Fitting a nanobody to a thioredoxin domain

How does a binder grip a surface that mixes nonpolar side chains with charges of both signs? The target, a thioredoxin domain-containing protein from Thermodesulfobacteriota, presents a helical patch bearing proline, tyrosine and alanine, beside loops carrying lysine, arginine and aspartate. Covering nonpolar surface is generally favorable, but polar groups that lose their water need new partners. Every structure and binding effect described here is predicted by computation, not measured.

Target sequence: MITEITDREFEASIKGGLVIALFYKDKCPYCNAMKKILTKFAGMPAAQGKQIKYFQLNRESCPETVKELGVSRIPSLFIFRDNEKIAEKTGDVTYRQLEKMVS

Starting nanobody: QVQLQESGGGLVQAGGSLRLSCAASGTTSSIIMTGWYRQAPGKEREFVAAIIRSGTTDYADSVKGRFTISRDNAKNTVYLQMNSLKPEDTAVYYCAVATSSSLDDSEVGYWGQGTQVTVSS

Predicted starting complex, target first:
Amino acid sequence: MITEITDREFEASIKGGLVIALFYKDKCPYCNAMKKILTKFAGMPAAQGKQIKYFQLNRESCPETVKELGVSRIPSLFIFRDNEKIAEKTGDVTYRQLEKMVS
Amino acid sequence: QVQLQESGGGLVQAGGSLRLSCAASGTTSSIIMTGWYRQAPGKEREFVAAIIRSGTTDYADSVKGRFTISRDNAKNTVYLQMNSLKPEDTAVYYCAVATSSSLDDSEVGYWGQGTQVTVSS
């Protein structure tokens, strides 16, 4: 399950543990495909052992976070560990790439 | 640049099936998403189905379970299998692609000419 958050929640949301944040926009089939990839990944053994938190941010509703992170393309994934960005990926992603980025 | 040619449209009775084809030519290696859109007379163009480079798909709610998008990379062709067709599926169907050169990966950059699908009751 991917939780919707905004600029207001972002700082607290990445503060502890391992976080995957998806930046998306409305009426975006590519973004919907990415949500499906993340949902399936979350059910995989490699992900379930890591206590990953999954968030999604609408680019139009999150101008401050978009600017702070330099989100230029949609969809984009940002991975945080304990408040620190450890990876980012624009566009499509494979399950192997996701496993690597959270390892 | 990418050129798209749709085919497979036609007239079919309600409950019937059609398969649309979208053949791509040009710089096809730059394609990151192929989608189908449709426009009925007097209505705005609406999303139908898409497949991204990895093979993951998305569908409009109105066609889920009835339509299937698929891809043959060897032929640079994307298909839309349309089953259990209804009169409200009547529209011009357009193939569209997003490419890696788009300003936003999710934006459509090229459109086909369209193919008419007419479903009679």

Numbering is sequential along each chain and follows no antibody scheme. Residues belong to the nanobody unless identified as the target's. Each candidate is made from, and compared with, the working design, meaning the best so far.

1. What does Thr56Trp do in the binding loop CDR2? Result: predicted affinity is far lower, and threonine stays. Thr56 rests against target Ala33, Lys36 and Ile37, whereas the tryptophan variant has no reliably modelled complex. The indole is probably too bulky to fit against this helix.

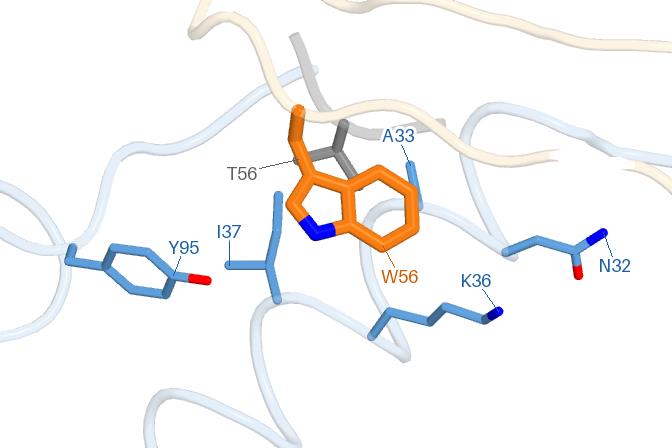
Thr56Trp beside target Asn32, Ala33, Lys36 and Ile37, with the old side chain gray, the new one orange and target residues blue. Only one of the repeated predictions is pictured each time, with dashes for its possible hydrogen bonds; the text follows the consensus of the predictions, so the two can differ.

2. How does Ala50Gly fare in the framework? Result: it ranks far lower and is dropped. Ala50 only grazes target Pro29, yet with glycine the nanobody cannot be placed with confidence. So slight a contact hardly explains the loss; glycine may loosen the strand leading into CDR2.

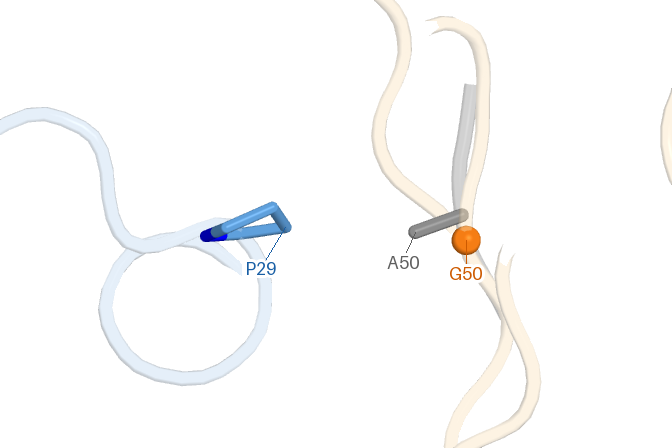
Ala50Gly near target Pro29.

3. What follows from Glu107Trp in CDR3? Result: predicted binding is reduced, so glutamate remains. A salt bridge to target Lys25 gives way to packing against target Cys28 and Pro29, and Asp104 also loses its bridge to that lysine. The new packing, along with salt bridges gained elsewhere, apparently fails to compensate.

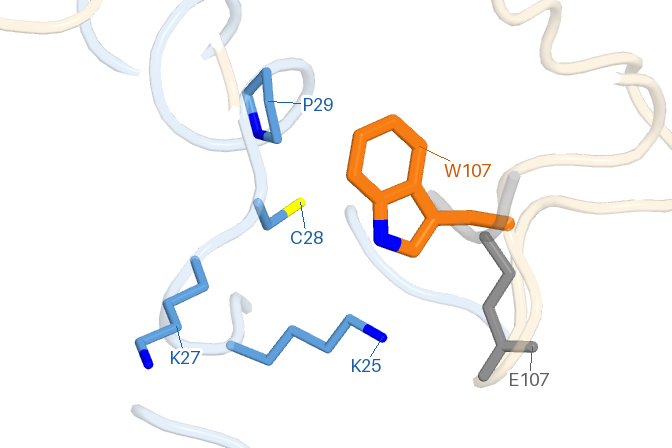
Glu107Trp with target Lys25, Lys27, Cys28 and Pro29.

4. And Val108Phe, one position along? Result: predicted affinity is higher, and this becomes the working design. Neither side chain keeps a steady hold on the target, but Met33 in CDR1 gains packing against target Pro29. The benefit seems indirect, perhaps through a change in how the loops sit.

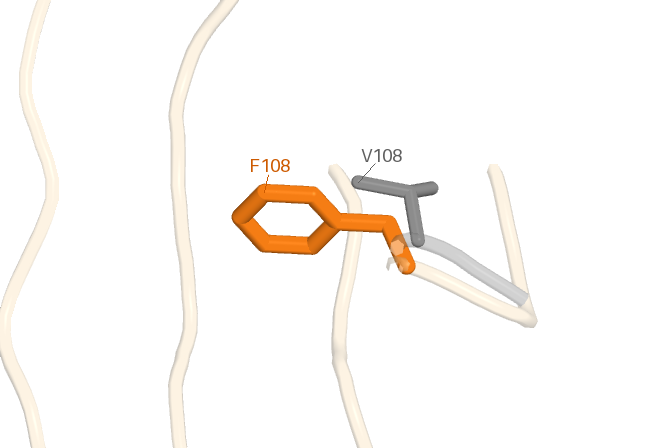
Val108Phe, with no target residue close enough to draw.

5. What happens with Thr56Ser? Result: predicted binding is improved, and serine is carried forward. It keeps the packing against target Ala33 and Ile37 and adds a hydrogen bond to that alanine's backbone, while Ile52 gains contact with target Asp92. Target Lys36 loses its packing with position 56 and its salt bridge with Asp58. Taken with the tryptophan result, this suggests that a small hydroxyl side chain fits the helix more closely.

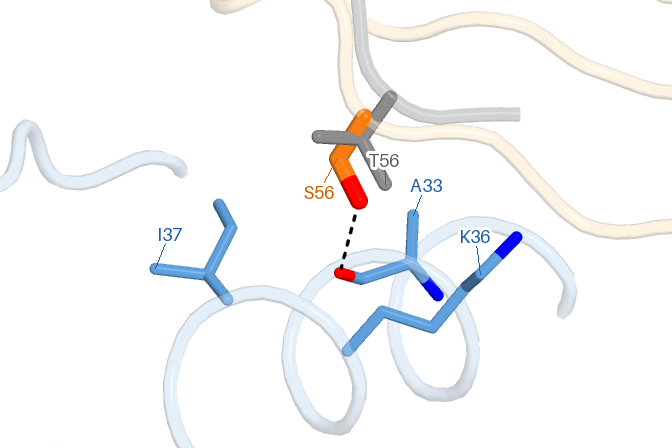
Thr56Ser beside target Ala33, Lys36 and Ile37.

6. How does Thr99Val in CDR3 compare? Result: predicted binding is essentially unchanged, and threonine stays. A methyl replaces a hydroxyl, but neither residue makes lasting contact with the target.

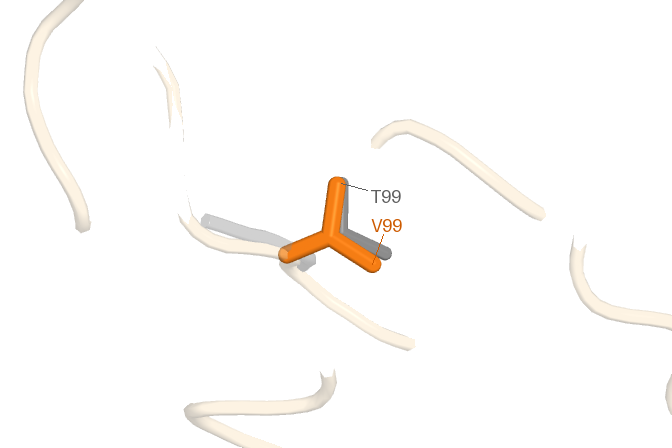
Thr99Val, with no target residue within drawing range.

7. What does Arg53Leu do in CDR2? Result: it ranks about level and is not adopted. Arginine only brushes target Asp92, while leucine hydrogen-bonds to it through the backbone. The positive charge appears to contribute little.

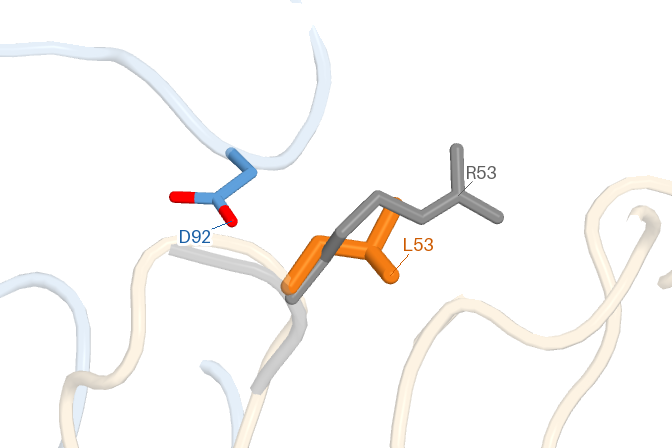
Arg53Leu near target Asp92.

8. What about Ser29Ala in CDR1? Result: predicted affinity is about the same, so the working design stands. Neither residue engages the target steadily, which fits a dispensable hydroxyl.

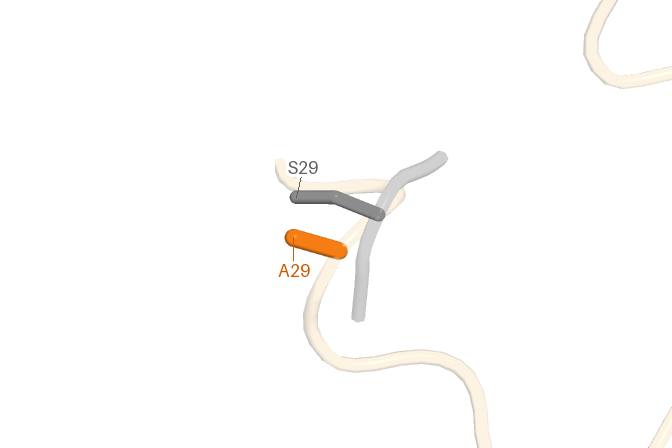
Ser29Ala, with no target residue near enough to show.

9. How does Ser29Ala/Ile32Val/Ser101Asp/Leu103Glu fare? Result: it is predicted to bind more tightly, and all four substitutions enter the working design. Val32 only skims target Tyr30, where isoleucine packs, but Ser106 now settles against that tyrosine. Glu103 lightly touches target Arg73, where leucine has no steady contact, and positions 29 and 101 remain without partners. Extra negative charge in CDR3 may suit the target's basic loops, though no single substitution can take the credit.

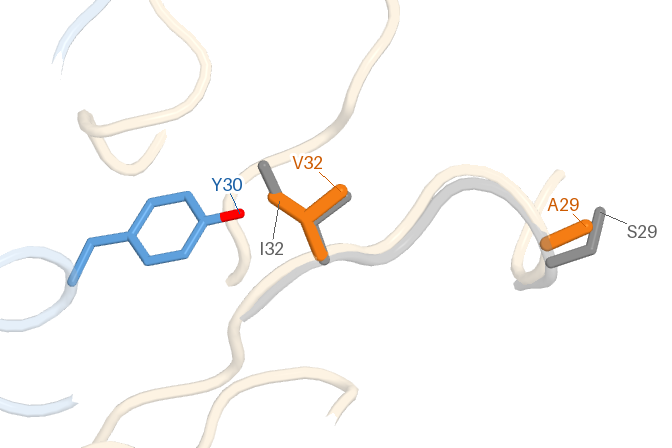
Ile32Val and Ser29Ala, shown with target Tyr30.

10. What does Glu107Tyr bring? Result: predicted affinity is lower, and glutamate is retained. The salt bridge to target Lys25 disappears and tyrosine finds no stable partner. Ser106 also leaves target Tyr30, although Asp104 gains a bridge to target Arg59. Both aromatic replacements therefore point to the value of an acid at position 107.

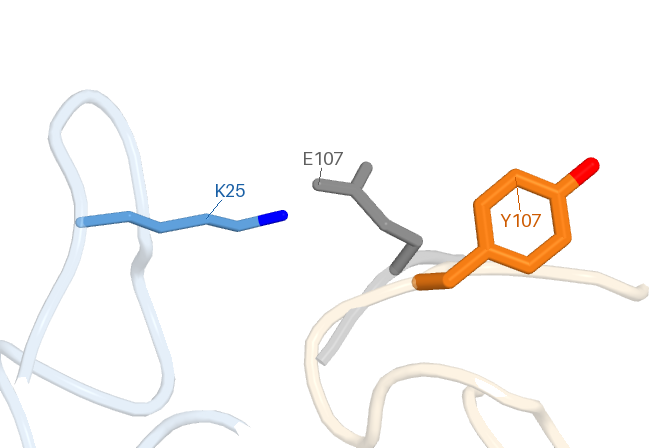
Glu107Tyr beside target Lys25.

11. What is the effect of Ser100Gly in CDR3? Result: predicted binding is about unchanged, and serine stays. A glancing contact with target Arg73 becomes a hydrogen bond from the glycine backbone. Greater loop flexibility may offset that bond.

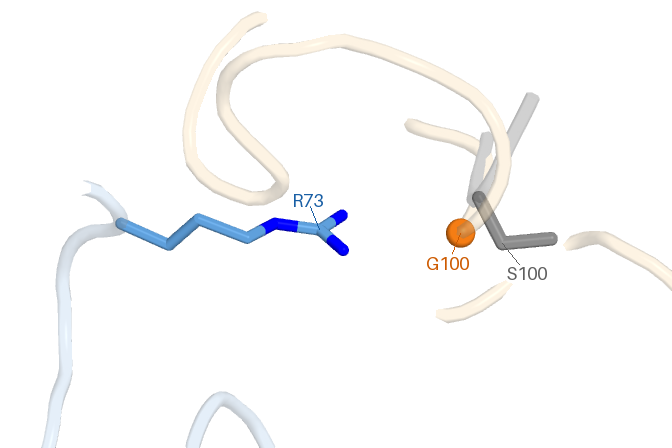
Ser100Gly near target Arg73.

12. How does CDR2 respond to Arg53Lys/Ser54Tyr/Thr57Phe/Asp58Ser? Result: the candidate ranks far lower and is set aside. The original residues hydrogen-bond to target Asp92, Lys36 and Asn32, whereas the variant yields no trustworthy binding arrangement. Two new rings could crowd this polar network, but their effects cannot be separated from the other substitutions.

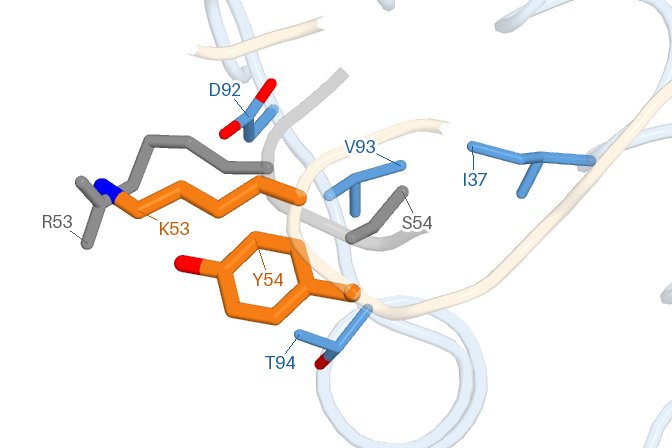
Ser54Tyr and Arg53Lys with target Ile37, Asp92, Val93 and Thr94.

13. What does Asp58Glu do? Result: it is predicted to bind far more weakly, so aspartate remains. Asp58 lies against target Pro29 and Asn32 and hydrogen-bonds to the latter. Glutamate still touches the asparagine and gains a salt bridge to target Lys36, but loses the hydrogen bond and the proline contact. Since the charge is the same, reach and geometry are the likely issue.

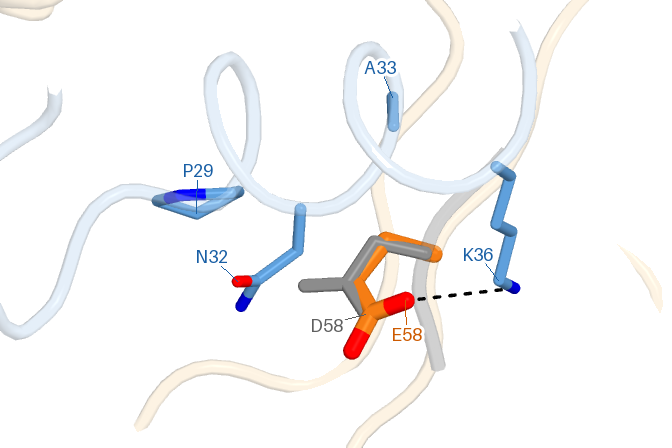
Asp58Glu among target Pro29, Asn32, Ala33 and Lys36.

14. And Asp58His? Result: predicted binding is greatly reduced, and the candidate is discarded. Aspartate's fit against target Pro29 and Asn32 gives way to a complex too uncertain to interpret. Like the glutamate result, this suggests little tolerance for a larger side chain here.

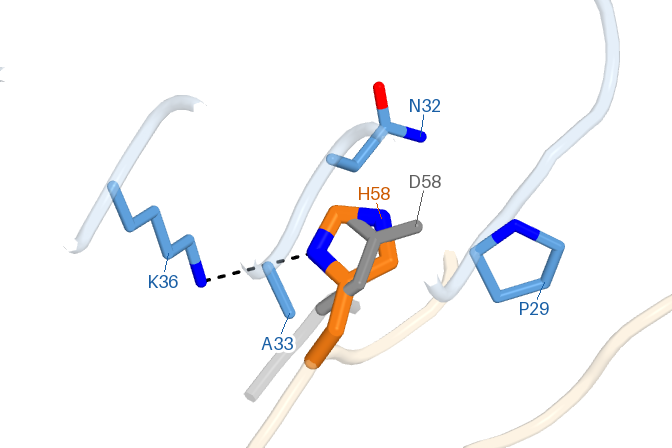
Asp58His among target Pro29, Asn32, Ala33 and Lys36.

15. How does Ile52Val in CDR2 compare? Result: it ranks lower, and isoleucine is kept. Both residues touch target Tyr30, Ala33 and Asp92, so the partners alone do not explain the difference. With one carbon fewer, valine may fill the space less completely.

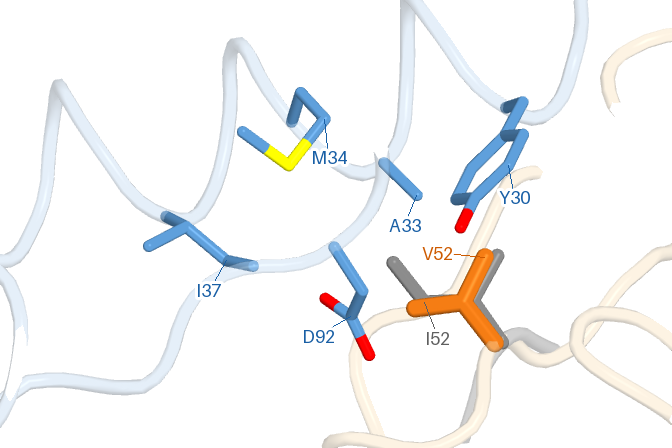
Ile52Val with target Tyr30, Ala33, Met34, Ile37 and Asp92.

16. What comes of Thr34Ser/Ser54Thr/Ser56Val/Asp105Leu? Result: predicted affinity is lower, and none is kept. Thr54 touches target Asp92 without serine's hydrogen bonds, and Val56 packs against the helix without bonding to the target Ala33 backbone. Leu105 trades a salt bridge with target Arg73 for packing against target Tyr30, Arg73 and Thr90, while position 34 has no steady contact either way. Arg53 and Asp58 gain salt bridges as other CDR2 contacts disappear. Lost hydrogen bonds are a plausible cause, but no one substitution can be blamed.

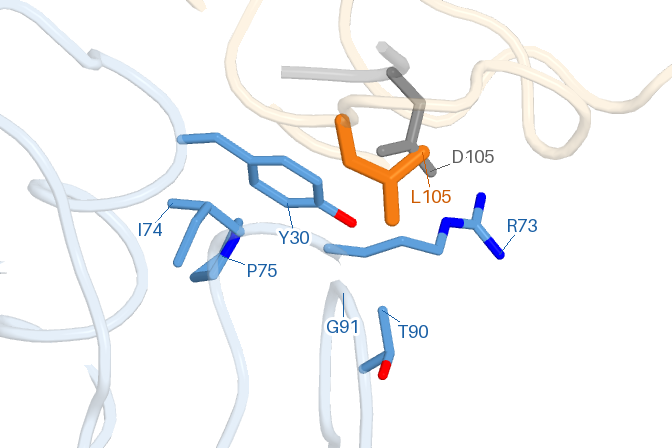
Asp105Leu with target Tyr30, Arg73, Ile74 and Thr90.

17. What does Asp105Gln do alone? Result: predicted binding holds roughly steady, and aspartate stays. Glutamine lies against target Arg73 in place of the salt bridge, suggesting that this charge pair is replaceable.

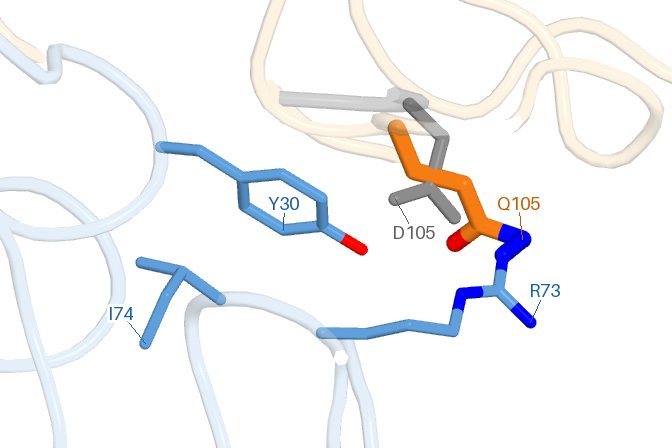
Asp105Gln beside target Tyr30, Arg73 and Ile74.

18. How does Ile52Met fare? Result: predicted affinity is far lower, so isoleucine remains. Ile52 nestles among target Tyr30, Ala33 and Asp92, but with methionine no dependable complex emerges. Considered alongside valine, this implies that both size and branching matter, beyond simply being nonpolar.

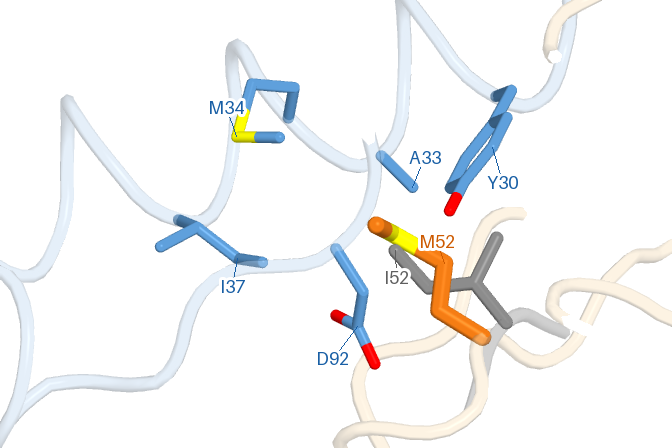
Ile52Met with target Tyr30, Ala33, Met34, Ile37 and Asp92.

19. What happens with Arg53His? Result: it ranks about the same, leaving the working design in place. Both residues hydrogen-bond to target Asp92 through their backbone, which probably explains why histidine, like leucine, is tolerated.

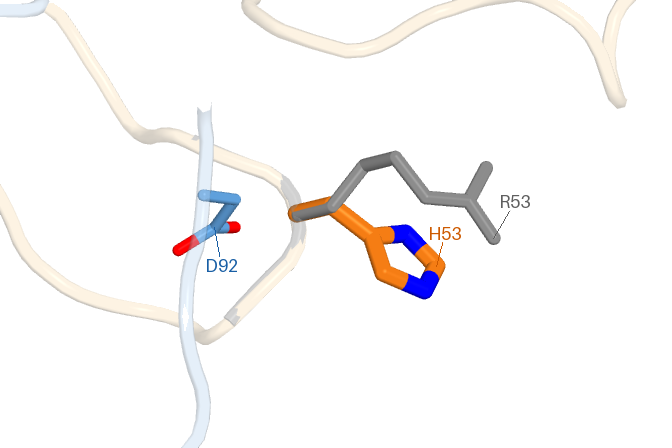
Arg53His near target Asp92.

The best design overall is candidate 9, which carries Ser29Ala/Ile32Val/Thr56Ser/Ser101Asp/Leu103Glu/Val108Phe. It ranks far higher than the starting nanobody, and its interface is predicted with confidence.

Final sequence: QVQLQESGGGLVQAGGSLRLSCAASGTTASIVMTGWYRQAPGKEREFVAAIIRSGSTDYADSVKGRFTISRDNAKNTVYLQMNSLKPEDTAVYYCAVATSDSEDDSEFGYWGQGTQVTVSS

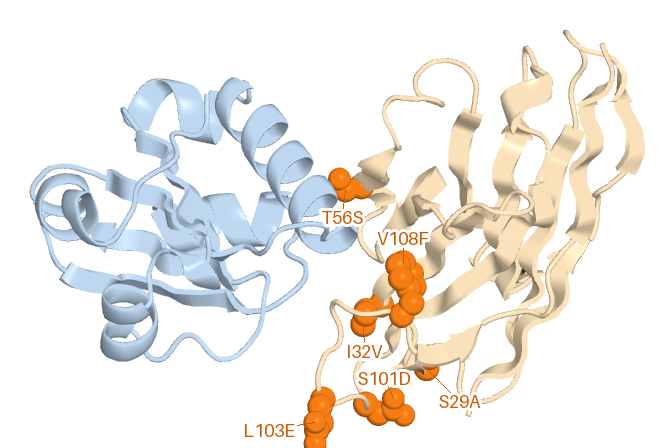
The final complex, with the target pale blue, the nanobody pale orange and side chains that differ from the start as orange spheres.

What, then, does this target want from a binder? The predictions favor a closely fitted CDR2: isoleucine at 52 against target Tyr30 and Ala33, serine at 56 bonding to the helix backbone, and aspartate at 58 meeting target Pro29 and Asn32. Ser54 and Thr57 add hydrogen bonds to target Asp92 and Lys36, while Met33 and Phe47 cover target Pro29.

In CDR3, they favor an acidic loop, with Glu107 joining Asp104 and Ser106 around target Lys25, and phenylalanine at 108 apparently helping indirectly. Position 53 accepts varied side chains, and 105 accepts glutamine. The predictions argue against glycine at 50, valine or methionine at 52, added bulk at 56 or 58, and aromatic rings at 107.